Biochemist: The target is a bacterial GIY-YIG domain-containing protein: MYFIYILQSLKDQRTYVGYTDNVERRLIQHNSGYVRSTKHRIPFKLVFTEEFEIPAEAKRRELYWKSGAGRRQLKEYFDK

The starting design is an 80-residue minibinder: QVIRIRRKGPFPLYILIYEVDENGRETLIFAFKVKAKRPKLSEEEAEELFREYLGYVREIISEEAFRRLRALFFEPLVHQ

Where do they meet?

Structural biologist: The binder's third strand lies along the target strand running from Phe44 to Val47. Beside it, a target helix presents Glu24, Leu27, Ile28, Asn31 and Ser32, while the binder's first helix faces the target's loop residues Leu10 and Pro43. All structures and outcomes here are computed predictions, plausible but not verified by measurement. Each design is compared with the parent, meaning the best design so far.

Biochemist: Tyr56Glu in the binder: good idea or bad idea for binding?

Structural biologist: Bad idea; predicted binding drops. Tyr56, on the binder's first helix, rests against the target's Leu10 and Pro43. With glutamate, the binder has no reliable placement. A charged carboxylate is probably a poor replacement for an aromatic ring on that nonpolar patch.

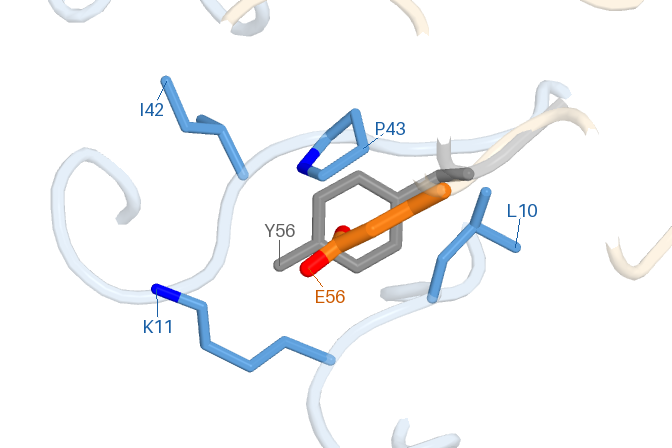
Tyr56Glu near target Leu10, Lys11 and Pro43, with the old side chain gray, the new one orange and target residues blue. In every panel, a dashed line is a polar contact in that particular model; only those that persist from model to model count as bonds in the text.

Biochemist: Would swapping the parent for the Phe32Gly design improve binding?

Structural biologist: No, it is a predicted setback. Phe32, on the binder's third strand, only grazes target Ile28 and Asn31, yet with glycine the docking becomes uncertain. With so little contact to lose, the likelier cause is that glycine loosens the strand.

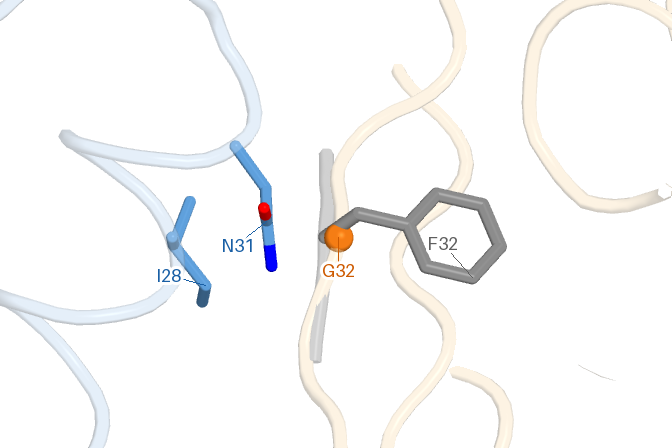
Phe32Gly beside target Ile28 and Asn31.

Biochemist: If we make Phe32Leu, do we lose affinity?

Structural biologist: No, predicted affinity is kept. Leucine still brushes target Asn31, though the faint contact with Ile28 goes, and binder Phe30 comes off target Lys45. The aromatic ring at position 32 appears dispensable, but without a gain the parent stays.

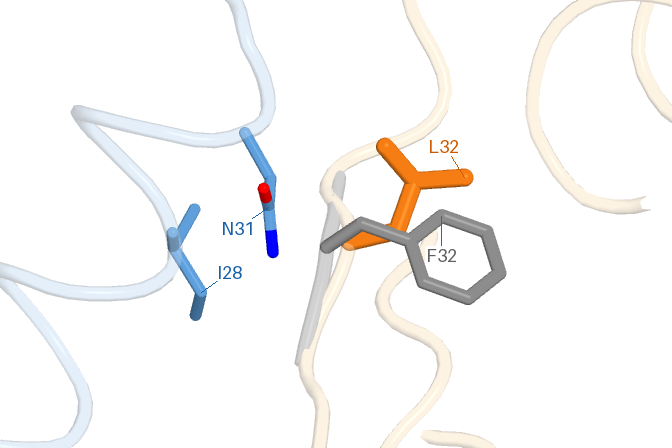
Phe32Leu beside target Ile28 and Asn31.

Biochemist: Is Ala31Met a good idea or a bad one?

Structural biologist: A bad one; modelled binding drops sharply. Binder Ala31, also on the third strand, sits against target Leu27 while its backbone hydrogen bonds to target Asn31. Methionine leaves no dependable arrangement of the complex. Where the backbone comes so close, there is probably little room beyond a methyl group.

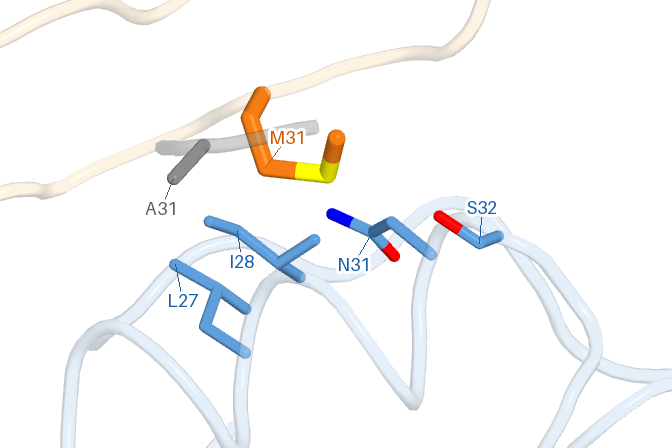
Ala31Met with target Leu27, Ile28, Asn31 and Ser32.

Biochemist: Would Phe32Lys improve on the parent?

Structural biologist: No, the prediction is a large setback. Phenylalanine's light contacts with target Ile28 and Asn31 give way to a complex that cannot be placed with confidence. Since leucine is tolerated, I suspect the cost lies in fitting a long, charged side chain against the target helix.

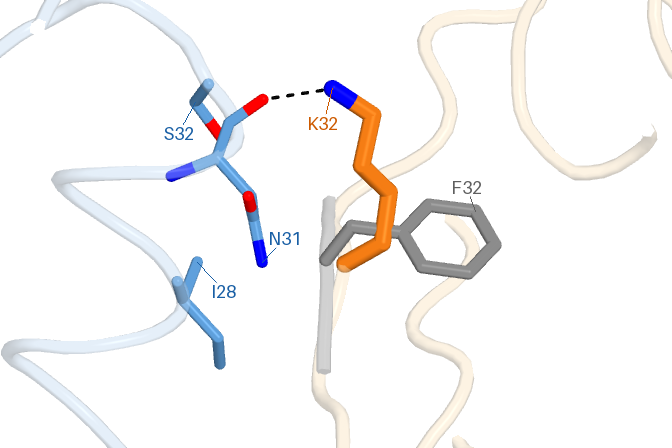
Phe32Lys with target Ile28, Asn31 and Ser32.

Biochemist: Do we lose affinity with Ile29Val?

Structural biologist: Yes, computed affinity falls. Binder Ile29 joins the third strand to the target's strand through a backbone hydrogen bond with Leu46. Valine, one carbon smaller, keeps that bond, so the contacts do not explain the loss.

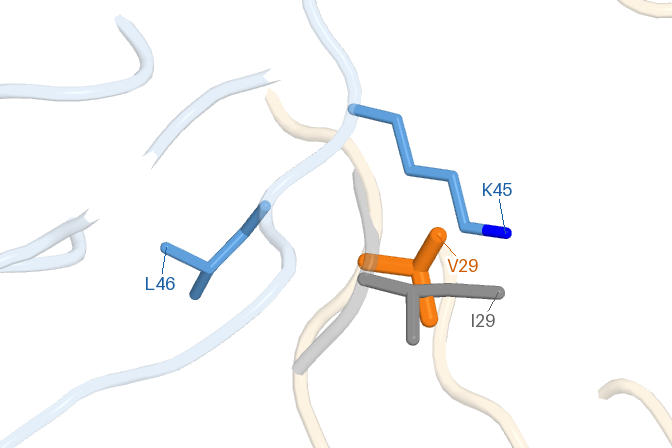
Ile29Val alongside target Lys45 and Leu46.

Biochemist: Tyr53His: good or bad for binding?

Structural biologist: Good; predicted affinity rises. Tyr53, on the binder's first helix, has no consistent contact with the target, and histidine just reaches target Pro43. The smaller ring may settle more easily at the rim, though so faint a contact explains little. This design becomes the parent.

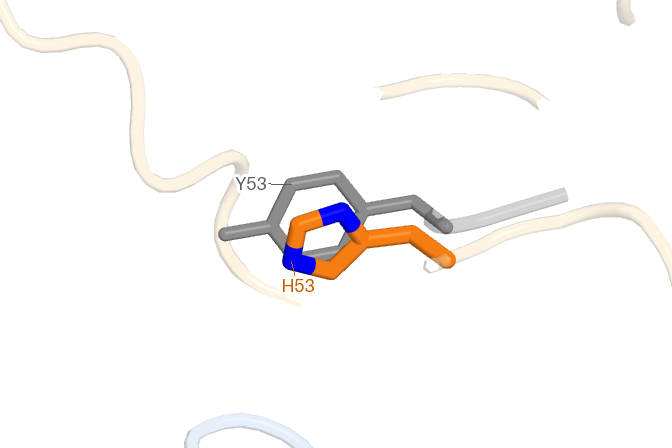
Tyr53His, with no target residue close enough to be drawn.

Biochemist: Would trading that parent for its Ala31Trp variant be an improvement?

Structural biologist: No, a large setback is expected. In this parent, alanine nestles against target Leu27 and Ile28, with its backbone bonded to target Asn31. Tryptophan yields no trustworthy docking. As with methionine, the bulk probably holds the strand away from the target helix.

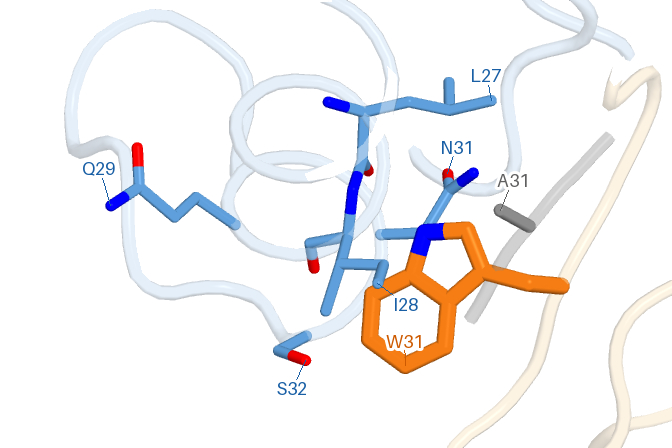
Ala31Trp with target Leu27, Ile28, Asn31 and Ser32.

Biochemist: If we make Thr27Arg, does affinity suffer?

Structural biologist: No, we gain predicted affinity. Thr27, on the binder's third strand, makes no lasting target contact, whereas arginine hydrogen bonds to the backbone of target Val47. Its reach and hydrogen bond donors plausibly add a fastening beside the paired strands. Arg27 joins His53 in the parent.

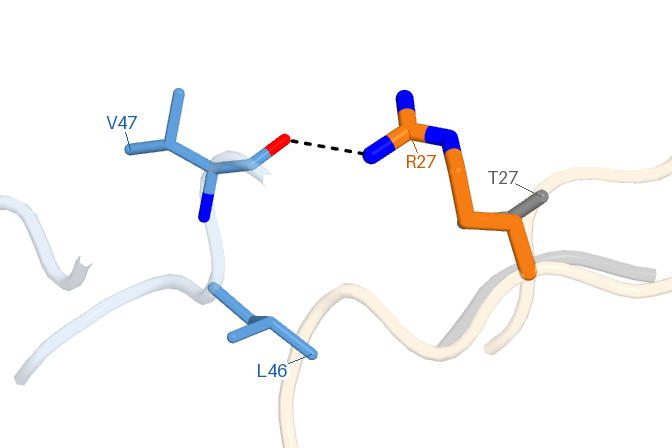
Thr27Arg near target Leu46 and Val47.

Biochemist: What about Phe32Thr, good idea or bad?

Structural biologist: Good idea; modelled affinity rises greatly. Threonine lightly touches target Ile28 and Asn31, as phenylalanine does, and also Ser32. More changes around it: binder Phe30 gains packing against target Asn31, and binder Lys33 against target Tyr34. Meanwhile Phe30 leaves target Lys45, and binder Lys35 loses its packing and hydrogen bond with target Ser32. Threonine is compact and beta-branched, a shape that suits strands, so it may help its neighbours seat themselves. It is carried forward too.

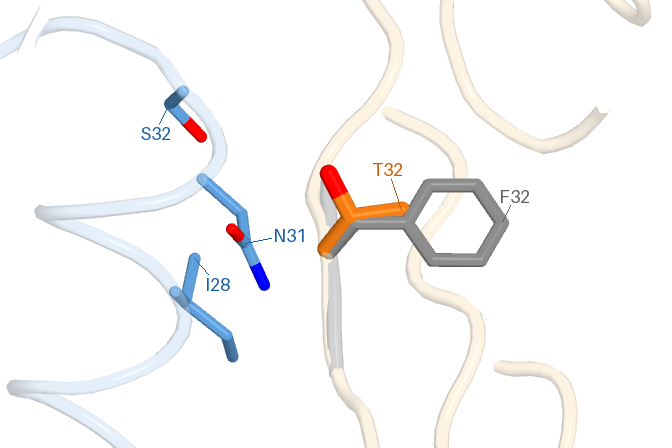
Phe32Thr with target Ile28, Asn31 and Ser32.

Biochemist: Would the Glu59Asp design be a step up from this parent?

Structural biologist: No, it is predicted to be a lateral change. Glu59, on the binder's first helix, skims target Leu10. The shorter aspartate loses that touch, while binder Phe30 picks up contact with Leu10. The position seems peripheral, and the parent keeps glutamate.

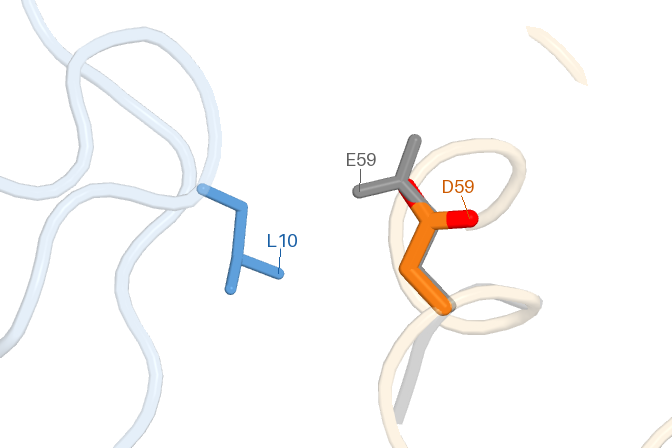
Glu59Asp near target Leu10.

Biochemist: Does Leu28Val cost us affinity?

Structural biologist: Yes, predicted affinity falls steeply. Binder Leu28 reaches from the third strand to target Glu24, Leu27 and Leu46, spanning helix and strand. Valine retains only Glu24. Binder Tyr18 gains a hydrogen bond to that glutamate, but binder Lys33 loses its hydrogen bond and packing with target Tyr34. Valine is probably too short to fill the nonpolar space between the target's two leucines.

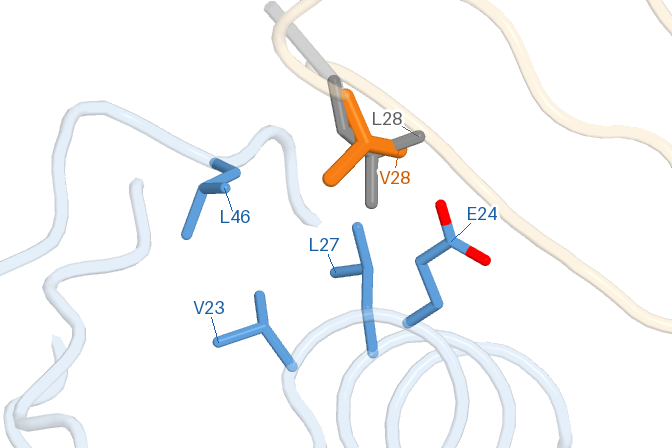
Leu28Val among target Val23, Glu24, Leu27 and Leu46.

Biochemist: Thr32Leu: a good move or a bad one?

Structural biologist: A bad one; computed binding drops. Both side chains make only glancing contact with target Ile28, Asn31 and Ser32, so the contacts do not separate them. Leucine lacks threonine's beta branch and hydroxyl, which may matter for the strand's shape.

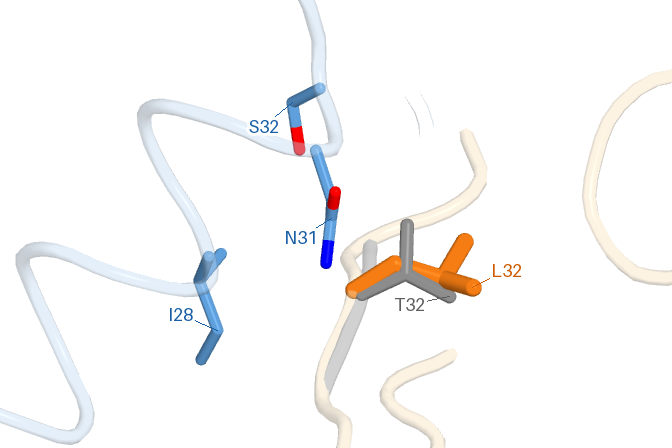
Thr32Leu with target Ile28, Asn31 and Ser32.

Biochemist: Would replacing the parent with the Leu28Thr design help?

Structural biologist: No, it is a major predicted setback. Threonine hydrogen bonds to target Glu24 and still meets Leu46, but loses leucine's contact with Leu27. Binder Tyr18 again gains a bond to target Glu24, while binder Arg27 releases target Val47 and binder Lys33 releases target Tyr34. New polar bonds apparently cannot make up for leucine's nonpolar reach.

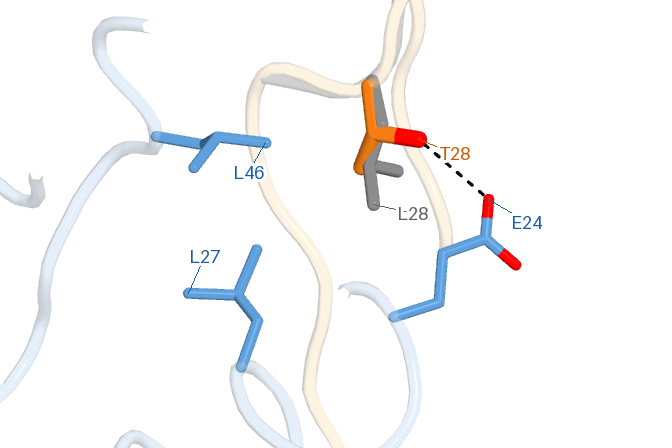
Leu28Thr among target Glu24, Leu27 and Leu46.

Biochemist: If we make Ile60Glu, do we lose affinity?

Structural biologist: No, affinity is expected to hold. Ile60, on the binder's first helix, lies against target Leu10 and Lys45. Glutamate keeps both contacts and adds a salt bridge to that lysine, and binder Phe30 gains contact with target Leu10. The bridge may only repay the cost of drawing a charge partly out of water. The parent keeps isoleucine.

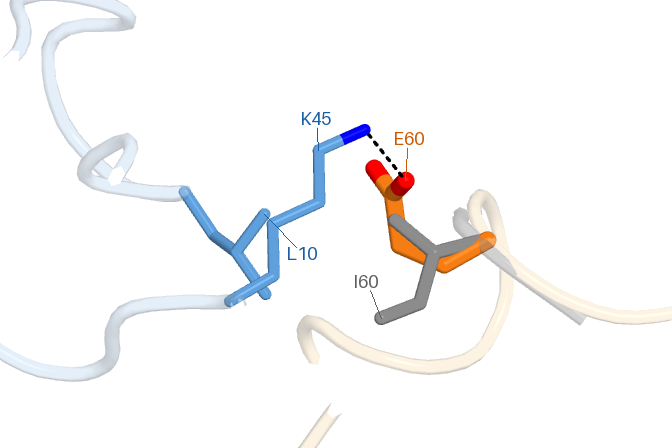
Ile60Glu near target Leu10 and Lys45.

Biochemist: Is Thr32Arg good or bad for binding?

Structural biologist: Bad; predicted binding drops a long way. In place of threonine's light touches, arginine presses against target Asn31 and hydrogen bonds to its backbone, while binder Phe30 loses its own contact with Asn31. Arginine may be displacing its neighbour, and like lysine it brings length and charge to a spot that seems to suit them poorly.

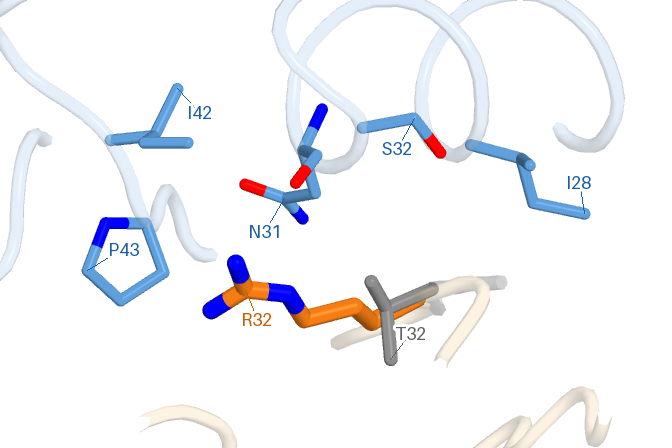
Thr32Arg with target Ile28, Asn31, Ser32 and Pro43.

Biochemist: Would swapping the parent for the Phe30Tyr design improve things?

Structural biologist: No, the modelled change is a sideways one. On the binder's third strand, either ring lies against target Pro43 and Phe44. Tyrosine gives up the contact with target Asn31, and binder Lys33 loses its hold on target Tyr34. The retained aromatic packing seems sufficient, but the parent keeps phenylalanine.

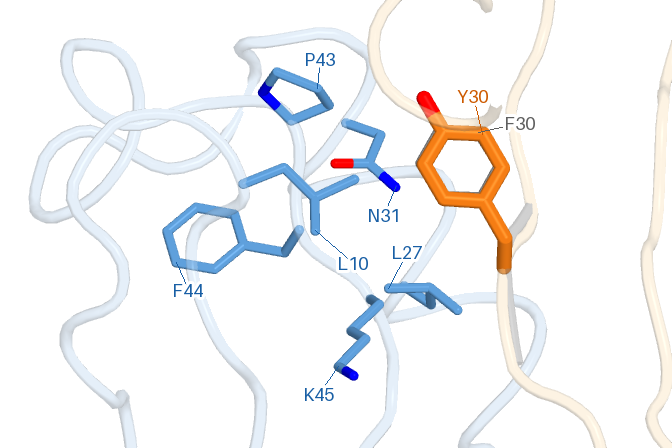
Phe30Tyr with target Asn31, Pro43 and Phe44.

Biochemist: Which design comes out best overall?

Structural biologist: The one carrying the substitutions Thr27Arg, Phe32Thr and Tyr53His. It is predicted to bind far better than the start, with a confidently modelled interface. Its sequence is: QVIRIRRKGPFPLYILIYEVDENGRERLIFATKVKAKRPKLSEEEAEELFREHLGYVREIISEEAFRRLRALFFEPLVHQ

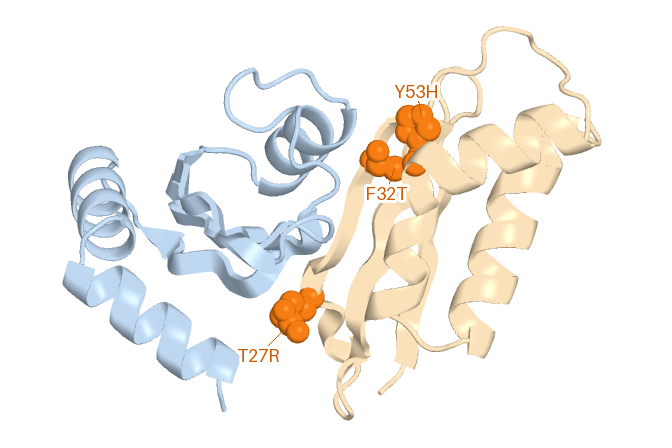
The whole final complex, with the target pale blue, the binder pale orange and the side chains that differ from the start as orange spheres.

Biochemist: So what does this target want from a binder?

Structural biologist: The predictions favor a closely fitted strand, with backbone hydrogen bonds from binder Ile29 to target Leu46 and from binder Ala31 to target Asn31. Along that strand, they favor arginine at 27 to reach the backbone of target Val47, leucine at 28 to span target Leu27 and Leu46, and isoleucine over valine at 29. Position 30 takes phenylalanine or tyrosine against target Pro43 and Phe44, position 31 suits tiny alanine, and position 32 does best with compact, uncharged threonine.

On the binder's helix, they favor tyrosine at 56 over target Leu10 and Pro43, and histidine at 53, while 59 tolerates aspartate and 60 glutamate. Binder Lys8 and Leu16 also meet target Glu24, and binder Tyr14 meets target Ile28, though no substitution tests them.

The predictions argue against bulk at binder position 31, short branched residues at 28, glycine or long positive side chains at 32, and glutamate at 56. An added hydrogen bond is no assurance of better predicted binding, especially when nearby packing is lost.